Side-chain swaps in a nanobody designed against a Clan AA aspartic protease

The target was a Clan AA aspartic protease from a Chloroflexota bacterium, possibly a single domain of the protein.

Target sequence: MEGVVGSDLEAGFALTLCGPSGIIREVDVIVDTGFSGYLTNPPGLASALALPQQGIGESLLAYGRITHFPYFAGGVMWDDHYLAIEIDAAETTPLVGMRLLHGYRLCADVYDGGRLTIERLP

Starting nanobody (VHH), numbered sequentially along the chain: DVQLVESGGGLVQPGGSLRLSCAASESDYLSSSQAWYRQGPGEQRELVAVISRDDVTAYADSVKGRFTISRDNAKNMVYLLMSNLRPEDTAVYYCNRRRQPPWGQGTQVTVSS

Co-folded model of the target and the binder:
């Protein structure tokens, strides 16, 4: 899978998301190696895909603050396969986390216009 | 470099049907995840349908129930069967893996009333 590093030095690529009814959206996502989950979506995108809410998650922020967020069941077309995942609500550009990247080599040329590659490890 | 060739487009009346075909220069290219995109006049390319390597299919909301993506690995072909066509389906249709080069020339579908 290939993408690009933007002018803000964020590594991004296109990802196809699937709702349970078979509805798709193609979205631009940002790789976040500091996020240990699968994927985040803004609430509007979760609604557009009719994602069923699975529950409320908790995240421990800096200095012991706890925040709550809904999480959803959804699908992603990942490395030629459909993958059923948990999707966390967040009011940001969708983030791809380390749980999706598990078993992949992530390589980024960190400058504006640099190449991002995500390749399966042997 | 793989070359993609889309075919099967044409002029059709509303309510009509067409089957689009996608061929690739490399036989294993179409056995992976594939998609159909379309681009209307003055519009951006939009994703229409996807098929995974495991034959899981999904569709844009605007075409679900009317369009069917399929693959025939023996013939090295990917298809888009379009039924109940509407004027808003008028576009150039492309097969592509992930909205990235290489792109074929596309095939024009025109639905005119």
């Amino acid at each position: 899978m290939e993408g690009v590093v933007g002018s803000d030095l964020e590594a991004g690529f296109a990802l196809t998301l699937c709702g349970p009814s078979g509805i798709i959206r193609e979205v631009d996502v940002i790789v976040d190696t500091g996020f240990s989950g699968y994927l985040t979506n803004p609430p509007g995108l979760a609604s557009a895909l009719a994602l069923p809410q699975q529950g409320i998650g908790e995240s421990l922020l800096a200095y012991g603050r706890i925040t709550h967020f809904p999480y959803f069941a959804g699908g992603v077309m990942w490395d030629d396969h459909y993958l059923a995942i948990e999707i966390d609500a967040a009011e940001t550009t969708p983030l791809v986390g380390m749980r999706l990247l598990h078993g992949y080599r992530l390589c980024a040329d960190v400058y504006d216009g640099g190449r991002l590659t995500i390749e399966r490890l042997p | 470099d793989v070359q993609l060739v889309e075919s099967g487009g044409g002029l059709v009346q509303p309510g009509g049907s067409l089957r689009l075909s996608c061929a690739a220069s490399e036989s294993d290219y179409l056995s992976s995840s594939q998609a159909w995109y379309r681009q209307g006049p003055g519009e951006q390319r939009e994703l229409v349908a996807v098929i995974s390597r495991d034959d899981v299919t999904a569709y844009a909301d605007s075409v679900k129930g009317r369009f069917t993506i399929s693959r025939d690995n023996a013939k090295n072909m990917v298809y888009l069967l379009m039924s109940n066509l509407r004027p808003e389906d008028t576009a150039v249709y492309y097969c592509n893996r992930r909205r990235q080069p290489p792109w074929g020339q596309g095939t024009q579908v025109t639905v005119s009333s």

All structures and effects on binding described here were predicted by computation, and none was measured in an experiment.

The first variant carried R98I in CDR3 of the nanobody, where Arg98 had rested against Met1 of the target. The swap was predicted to improve binding, and this variant became the reference for further swaps. Ile98 only grazed the target's Thr16, Glu26 and Met77, and the neighboring nanobody residue Arg99 lost its salt bridge to target Asp28. These contacts did not explain the gain, although a compact, uncharged side chain may have been easier to accommodate at the edge of the interface.

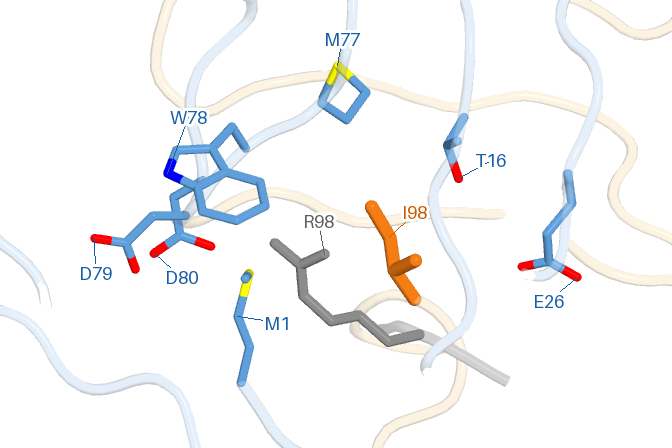
R98I near target Met1, Thr16, Glu26 and Met77, with the old side chain in gray, the new one in orange and target residues in blue. In every panel, a dashed line is a polar contact in that particular model; a bond that most other predictions lack is treated as absent in the text.

R99H replaced the adjacent CDR3 arginine, which lay against target Glu26 and formed a salt bridge with it. The change was predicted to be neutral, and Arg99 was kept. His99 contacted the target's Ala14, Leu15 and Thr16 and hydrogen-bonded to the backbone of Ala14. The new contacts apparently made up for the lost charge pair.

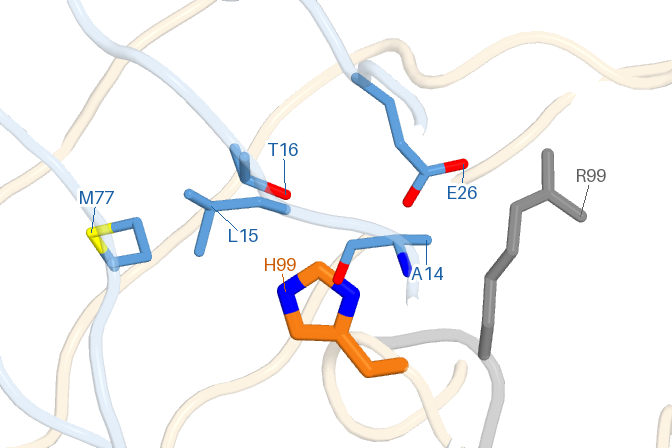
R99H with target Ala14, Leu15, Thr16 and Glu26.

In CDR2, A58P altered an alanine that sat against Gly22 and Ile24 of the target. The calculation disfavored this variant, and it was set aside. Pro58 kept both contacts and added target Cys18, but the nanobody's Val50 parted from target Ile24, and its Ser52 from target Met77. The proline ring probably took up enough room to disturb the fit of nearby residues.

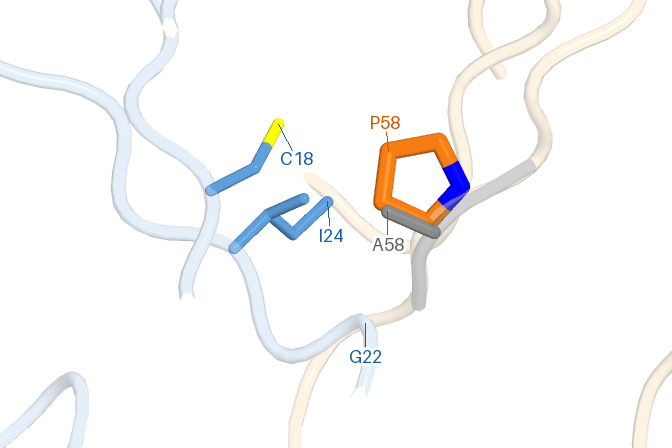
A58P beside target Cys18, Gly22 and Ile24.

Arg53 in CDR2 touched target Asp80 and His81, and it engaged Asp80 through both a salt bridge and a hydrogen bond between backbones. Swapping it for asparagine, R53N, was predicted to diminish binding, so the reference stood. Asn53 preserved the backbone bond but could not form the salt bridge. It also hydrogen-bonded to His81, while the nanobody's Asp54 lost its own bond to that histidine. Competition for His81 may have contributed to the decline.

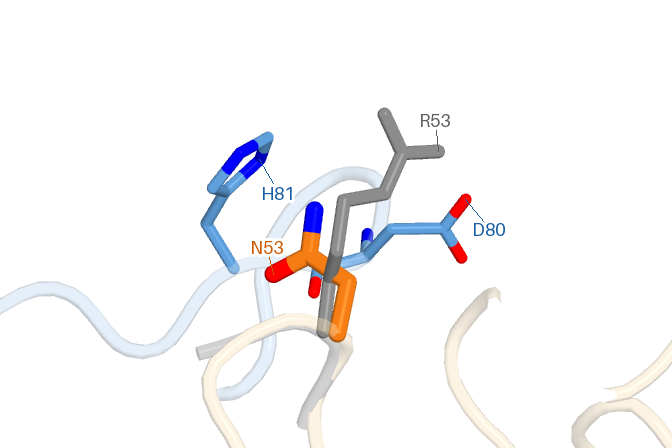
R53N with target Asp80 and His81.

V56A shortened a CDR2 valine that leaned on the target's Tyr82. This swap was predicted to be deleterious and was not retained. Ala56 scarcely reached the tyrosine, which suggested that the two methyl groups of valine supplied useful nonpolar contact with the aromatic residue.

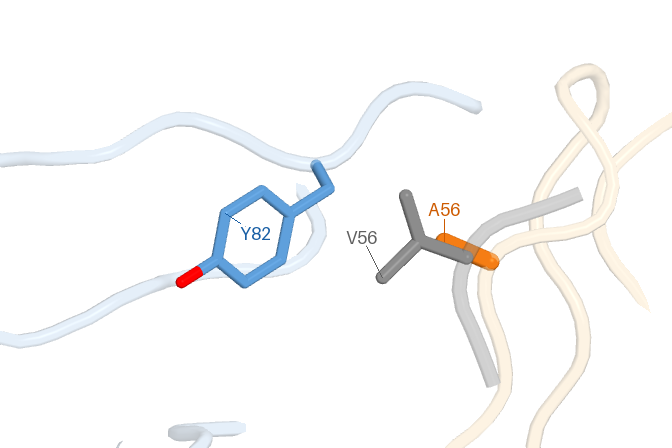
V56A next to target Tyr82.

The next variant, D54P, replaced the CDR2 aspartate that hydrogen-bonded to target His81. It was predicted to impair binding severely and was discarded. No reliable bound arrangement emerged, so its contacts could not be assessed. Proline lacks a polar side chain and restricts the backbone, and either property could have upset the loop facing His81.

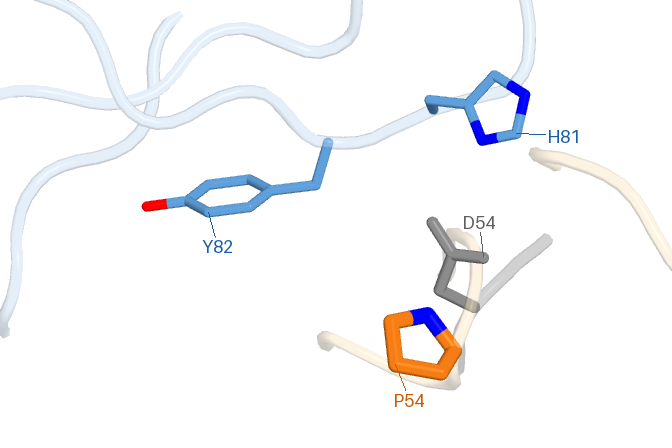
D54P near target His81 and Tyr82.

In CDR1, Ser33 lay against target Asp80 and hydrogen-bonded to it through its backbone. The S33N swap was disfavored by the calculation, leaving the reference unchanged. Asn33 touched the target's Met77, Asp80 and His81 and bonded to the backbones of Asp79 and His81. However, the backbone bond from nanobody Arg53 to target Asp80 disappeared, as did the bond from nanobody Asp54 to target His81. The amide seemed to gain its polar partners at the expense of those already serving CDR2.

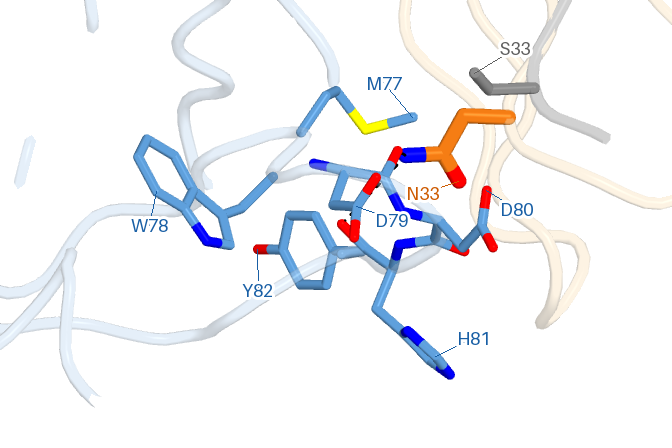
S33N among target Met77, Asp79, Asp80 and His81.

S32K lengthened the preceding CDR1 residue, a serine that only brushed target Asp80. Binding was predicted to be essentially unchanged, and the swap was not adopted. Lys32 made fuller contact with Asp80, and the nanobody's Arg97 gained a salt bridge to the same aspartate. Extra charge pairing may have been worth little there, since Asp80 was already paired with nanobody Arg53 in the reference.

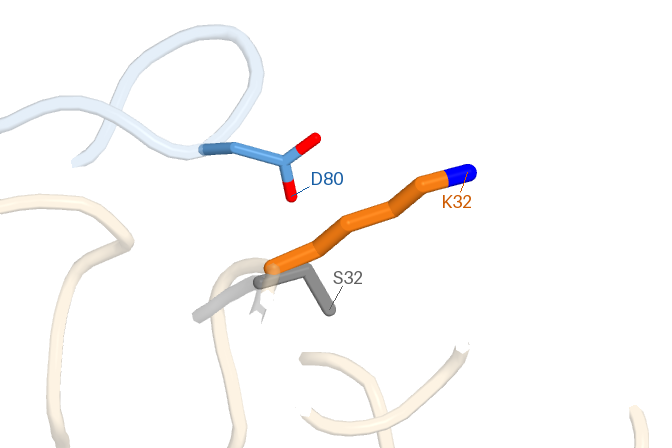
S32K beside target Asp80.

V50W put a tryptophan in place of the CDR2 valine that contacted target Ile24 and Met77. The variant was predicted to impair binding and was dropped. Trp50 reached the target's Met77, Asp80 and Tyr82 but no longer met Ile24, and nanobody Ser52 lost contact with Met77. Nanobody Arg99 recovered its salt bridge to target Asp28, without offsetting the loss. The indole was probably too large for the space that valine filled.

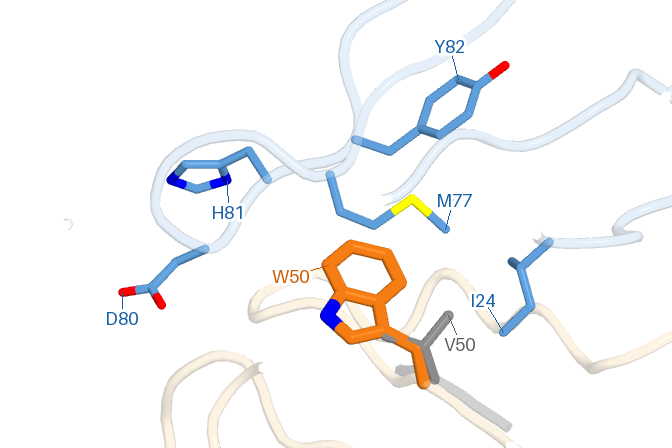
V50W with target Ile24, Met77, Asp80 and Tyr82.

S33L returned to the CDR1 serine that touched target Asp80 and bonded to it through the backbone. This swap was predicted to boost binding, and the variant, now S33L/R98I, became the reference. Leu33 preserved both interactions and extended to target Met77, while the salt bridge between nanobody Arg99 and target Asp28 returned. Leucine is similar in size to asparagine, which had also reached Met77, so the benefit likely came from offering the methionine a nonpolar partner without competing for nearby hydrogen bonds.

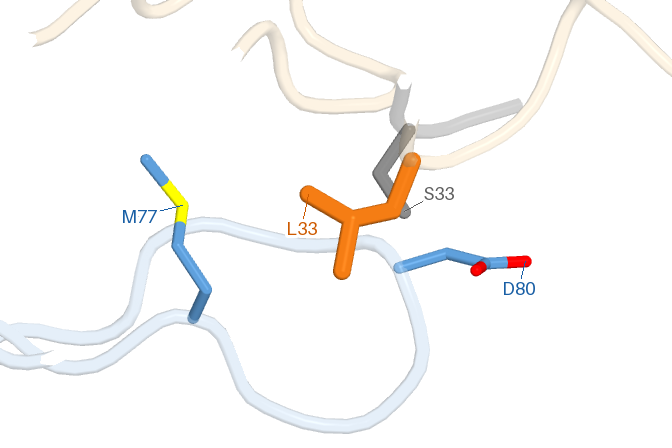
S33L with target Met77 and Asp80.

A58F introduced an aromatic ring at the CDR2 alanine lying against target Gly22 and Ile24. The calculation strongly disfavored it, and it was not carried forward. Phe58 contacted the target's Cys18, Gly22, Ile24, Met77 and Tyr82, while nanobody Lys64 lost contact with target Ile23. The broader contact probably reflected crowding in a place where the two backbones needed to approach closely.

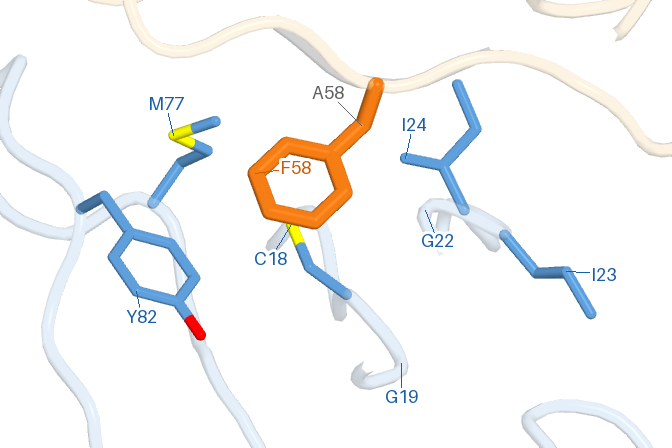
A58F among target Cys18, Gly22, Ile24, Met77 and Tyr82.

A58G removed the methyl group with which the same alanine met target Gly22 and Ile24. The swap was predicted to be beneficial, making S33L/A58G/R98I the reference. Gly58 itself made only faint contact with those two residues. Its neighbor in the nanobody, Tyr59, formed backbone hydrogen bonds with both, and the absence of a side chain may have let this pairing settle more comfortably. That reading also fitted the losses with proline and phenylalanine.

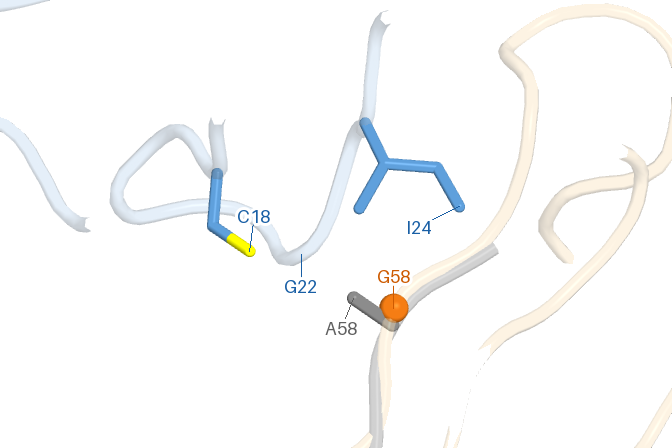
A58G near target Cys18, Gly22 and Ile24.

G58L then placed a leucine where the glycine had just skimmed target Gly22 and Ile24. It was predicted to diminish binding sharply, and Gly58 stayed. Leu58 touched the target's Cys18, Ile24 and Met77, but the backbone bond from nanobody Tyr59 to target Gly22 broke. The nanobody's Leu47 and Val50 also lost contact with target Thr16 and Ile24, respectively. The side chain appeared to wedge the surfaces apart, even though its chemistry matched the nonpolar surroundings.

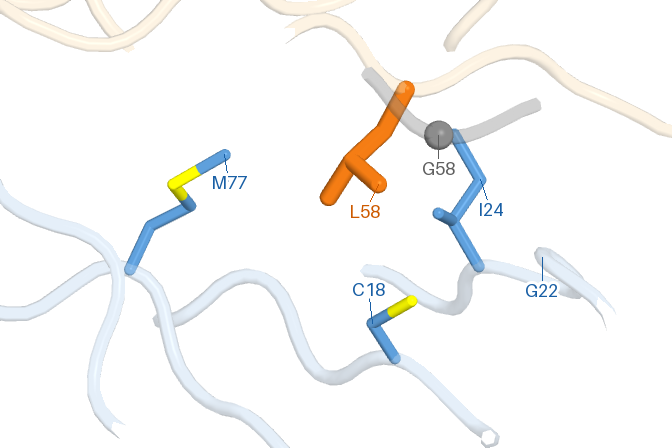
G58L with target Cys18, Gly22, Ile24 and Met77.

R53A trimmed the CDR2 arginine that touched target Asp80 and His81 and held Asp80 by a salt bridge and a backbone bond. This variant was predicted to be neutral, and the reference kept Arg53. Ala53 gave up the salt bridge and the His81 contact but still touched Asp80 and bonded to its backbone. The charge therefore seemed dispensable. The earlier loss with asparagine more likely arose from interference at His81, although that swap was made in a different reference.

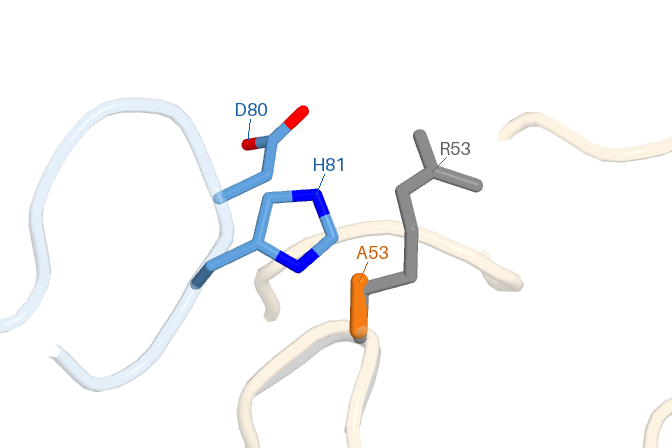
R53A with target Asp80 and His81.

Y59V changed the CDR2 tyrosine whose backbone paired with those of target Gly22 and Ile24. The calculation neither favored nor disfavored the swap, and Tyr59 remained. Val59 made the same backbone bonds, although nanobody Lys64 lost contact with target Gly22. This position evidently contributed through its main chain, with little need for the aromatic ring.

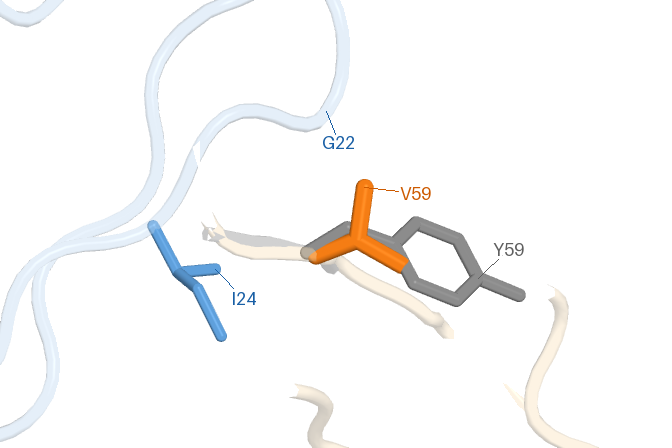
Y59V alongside target Gly22 and Ile24.

G58I substituted a beta-branched residue for the CDR2 glycine in light contact with target Gly22 and Ile24. It was predicted to be highly deleterious and was not kept. The calculation gave no trustworthy placement of the nanobody, so there were no contacts to interpret. The outcome agreed with the other swaps at this position, which pointed to a lack of room for a side chain.

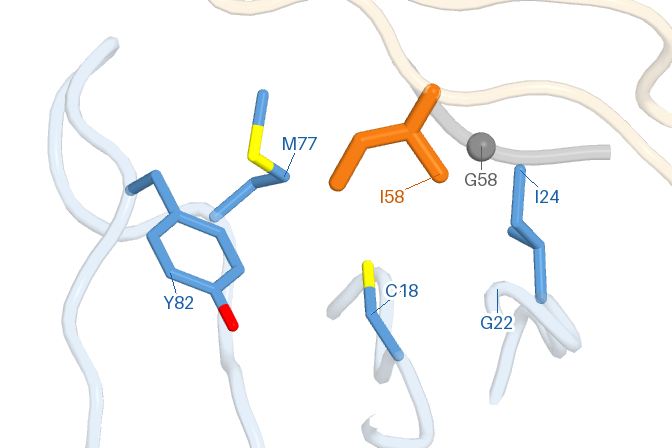
G58I near target Cys18, Gly22, Ile24, Met77 and Tyr82.

L33N exchanged the CDR1 leucine, which rested on target Met77 and Asp80, for a polar residue of similar size. The swap was predicted to impair binding greatly, and Leu33 was retained. Asn33 touched Asp80 and bonded to the backbone of target Asp79, but it left Met77. The nanobody's Ser52, Arg53 and Asp54 all lost contact with target His81, a loss not redeemed by nanobody Gln100 touching target Glu2 and bonding to its backbone. As in S33N, asparagine appeared to unsettle the hold of CDR2 on this region, and here the nonpolar contact was forfeited as well.

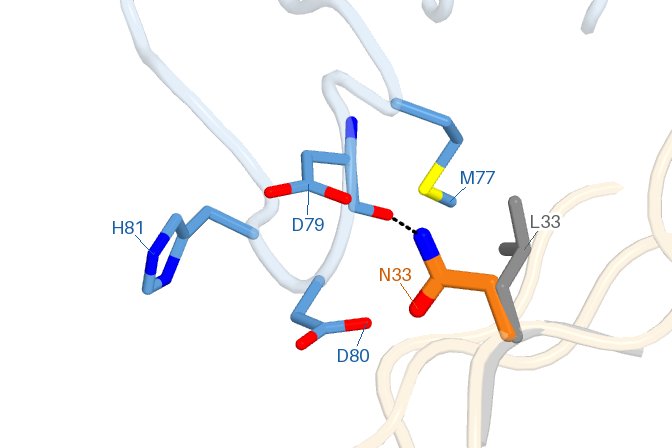
L33N among target Met77, Asp79, Asp80 and His81.

The best variant overall was S33L/A58G/R98I. It was predicted to improve binding greatly over the starting nanobody, and its interface was modelled with confidence.

Final nanobody sequence: DVQLVESGGGLVQPGGSLRLSCAASESDYLSSLQAWYRQGPGEQRELVAVISRDDVTGYADSVKGRFTISRDNAKNMVYLLMSNLRPEDTAVYYCNRIRQPPWGQGTQVTVSS

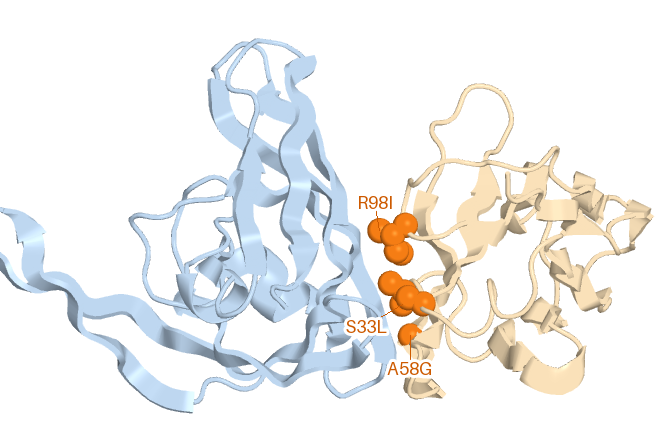
The final complex, with the target in pale blue, the nanobody in pale orange and the positions changed by S33L/A58G/R98I as orange spheres.

Taken together, the predictions favored a close nonpolar fit supported by backbone hydrogen bonds. Nanobody Leu33 and Val50 covered target Met77, Val50 also met target Ile24, and Val56 met target Tyr82, so medium-sized aliphatic side chains suited these positions. Nanobody positions 53 and 59 bonded through their backbones, the former to target Asp80 and the latter to target Gly22 and Ile24, and they tolerated alanine and valine, respectively. Glycine was preferred at nanobody position 58 and isoleucine over arginine at 98, though neither made substantial contact.

Around this core, nanobody Ser52 and Asp54 engaged target His81, and Arg99 paired with target Glu26 and Asp28, although histidine had served about as well at 99. The framework added contacts that no swap tested directly: Tyr37 with target Glu26, Leu47 with target Thr16, Ile24 and Glu26, Asp61 with target Ile23, and Lys64 with target Ser21 through Ile23. In the nanobody, the calculations disfavored bulk at 58 above all, along with proline at 54, asparagine at 33 or 53, tryptophan at 50 and shortening of Val56. Additional contacts or salt bridges did not by themselves improve predicted binding, and swaps that gained contacts by displacing those of CDR2 were consistently disfavored.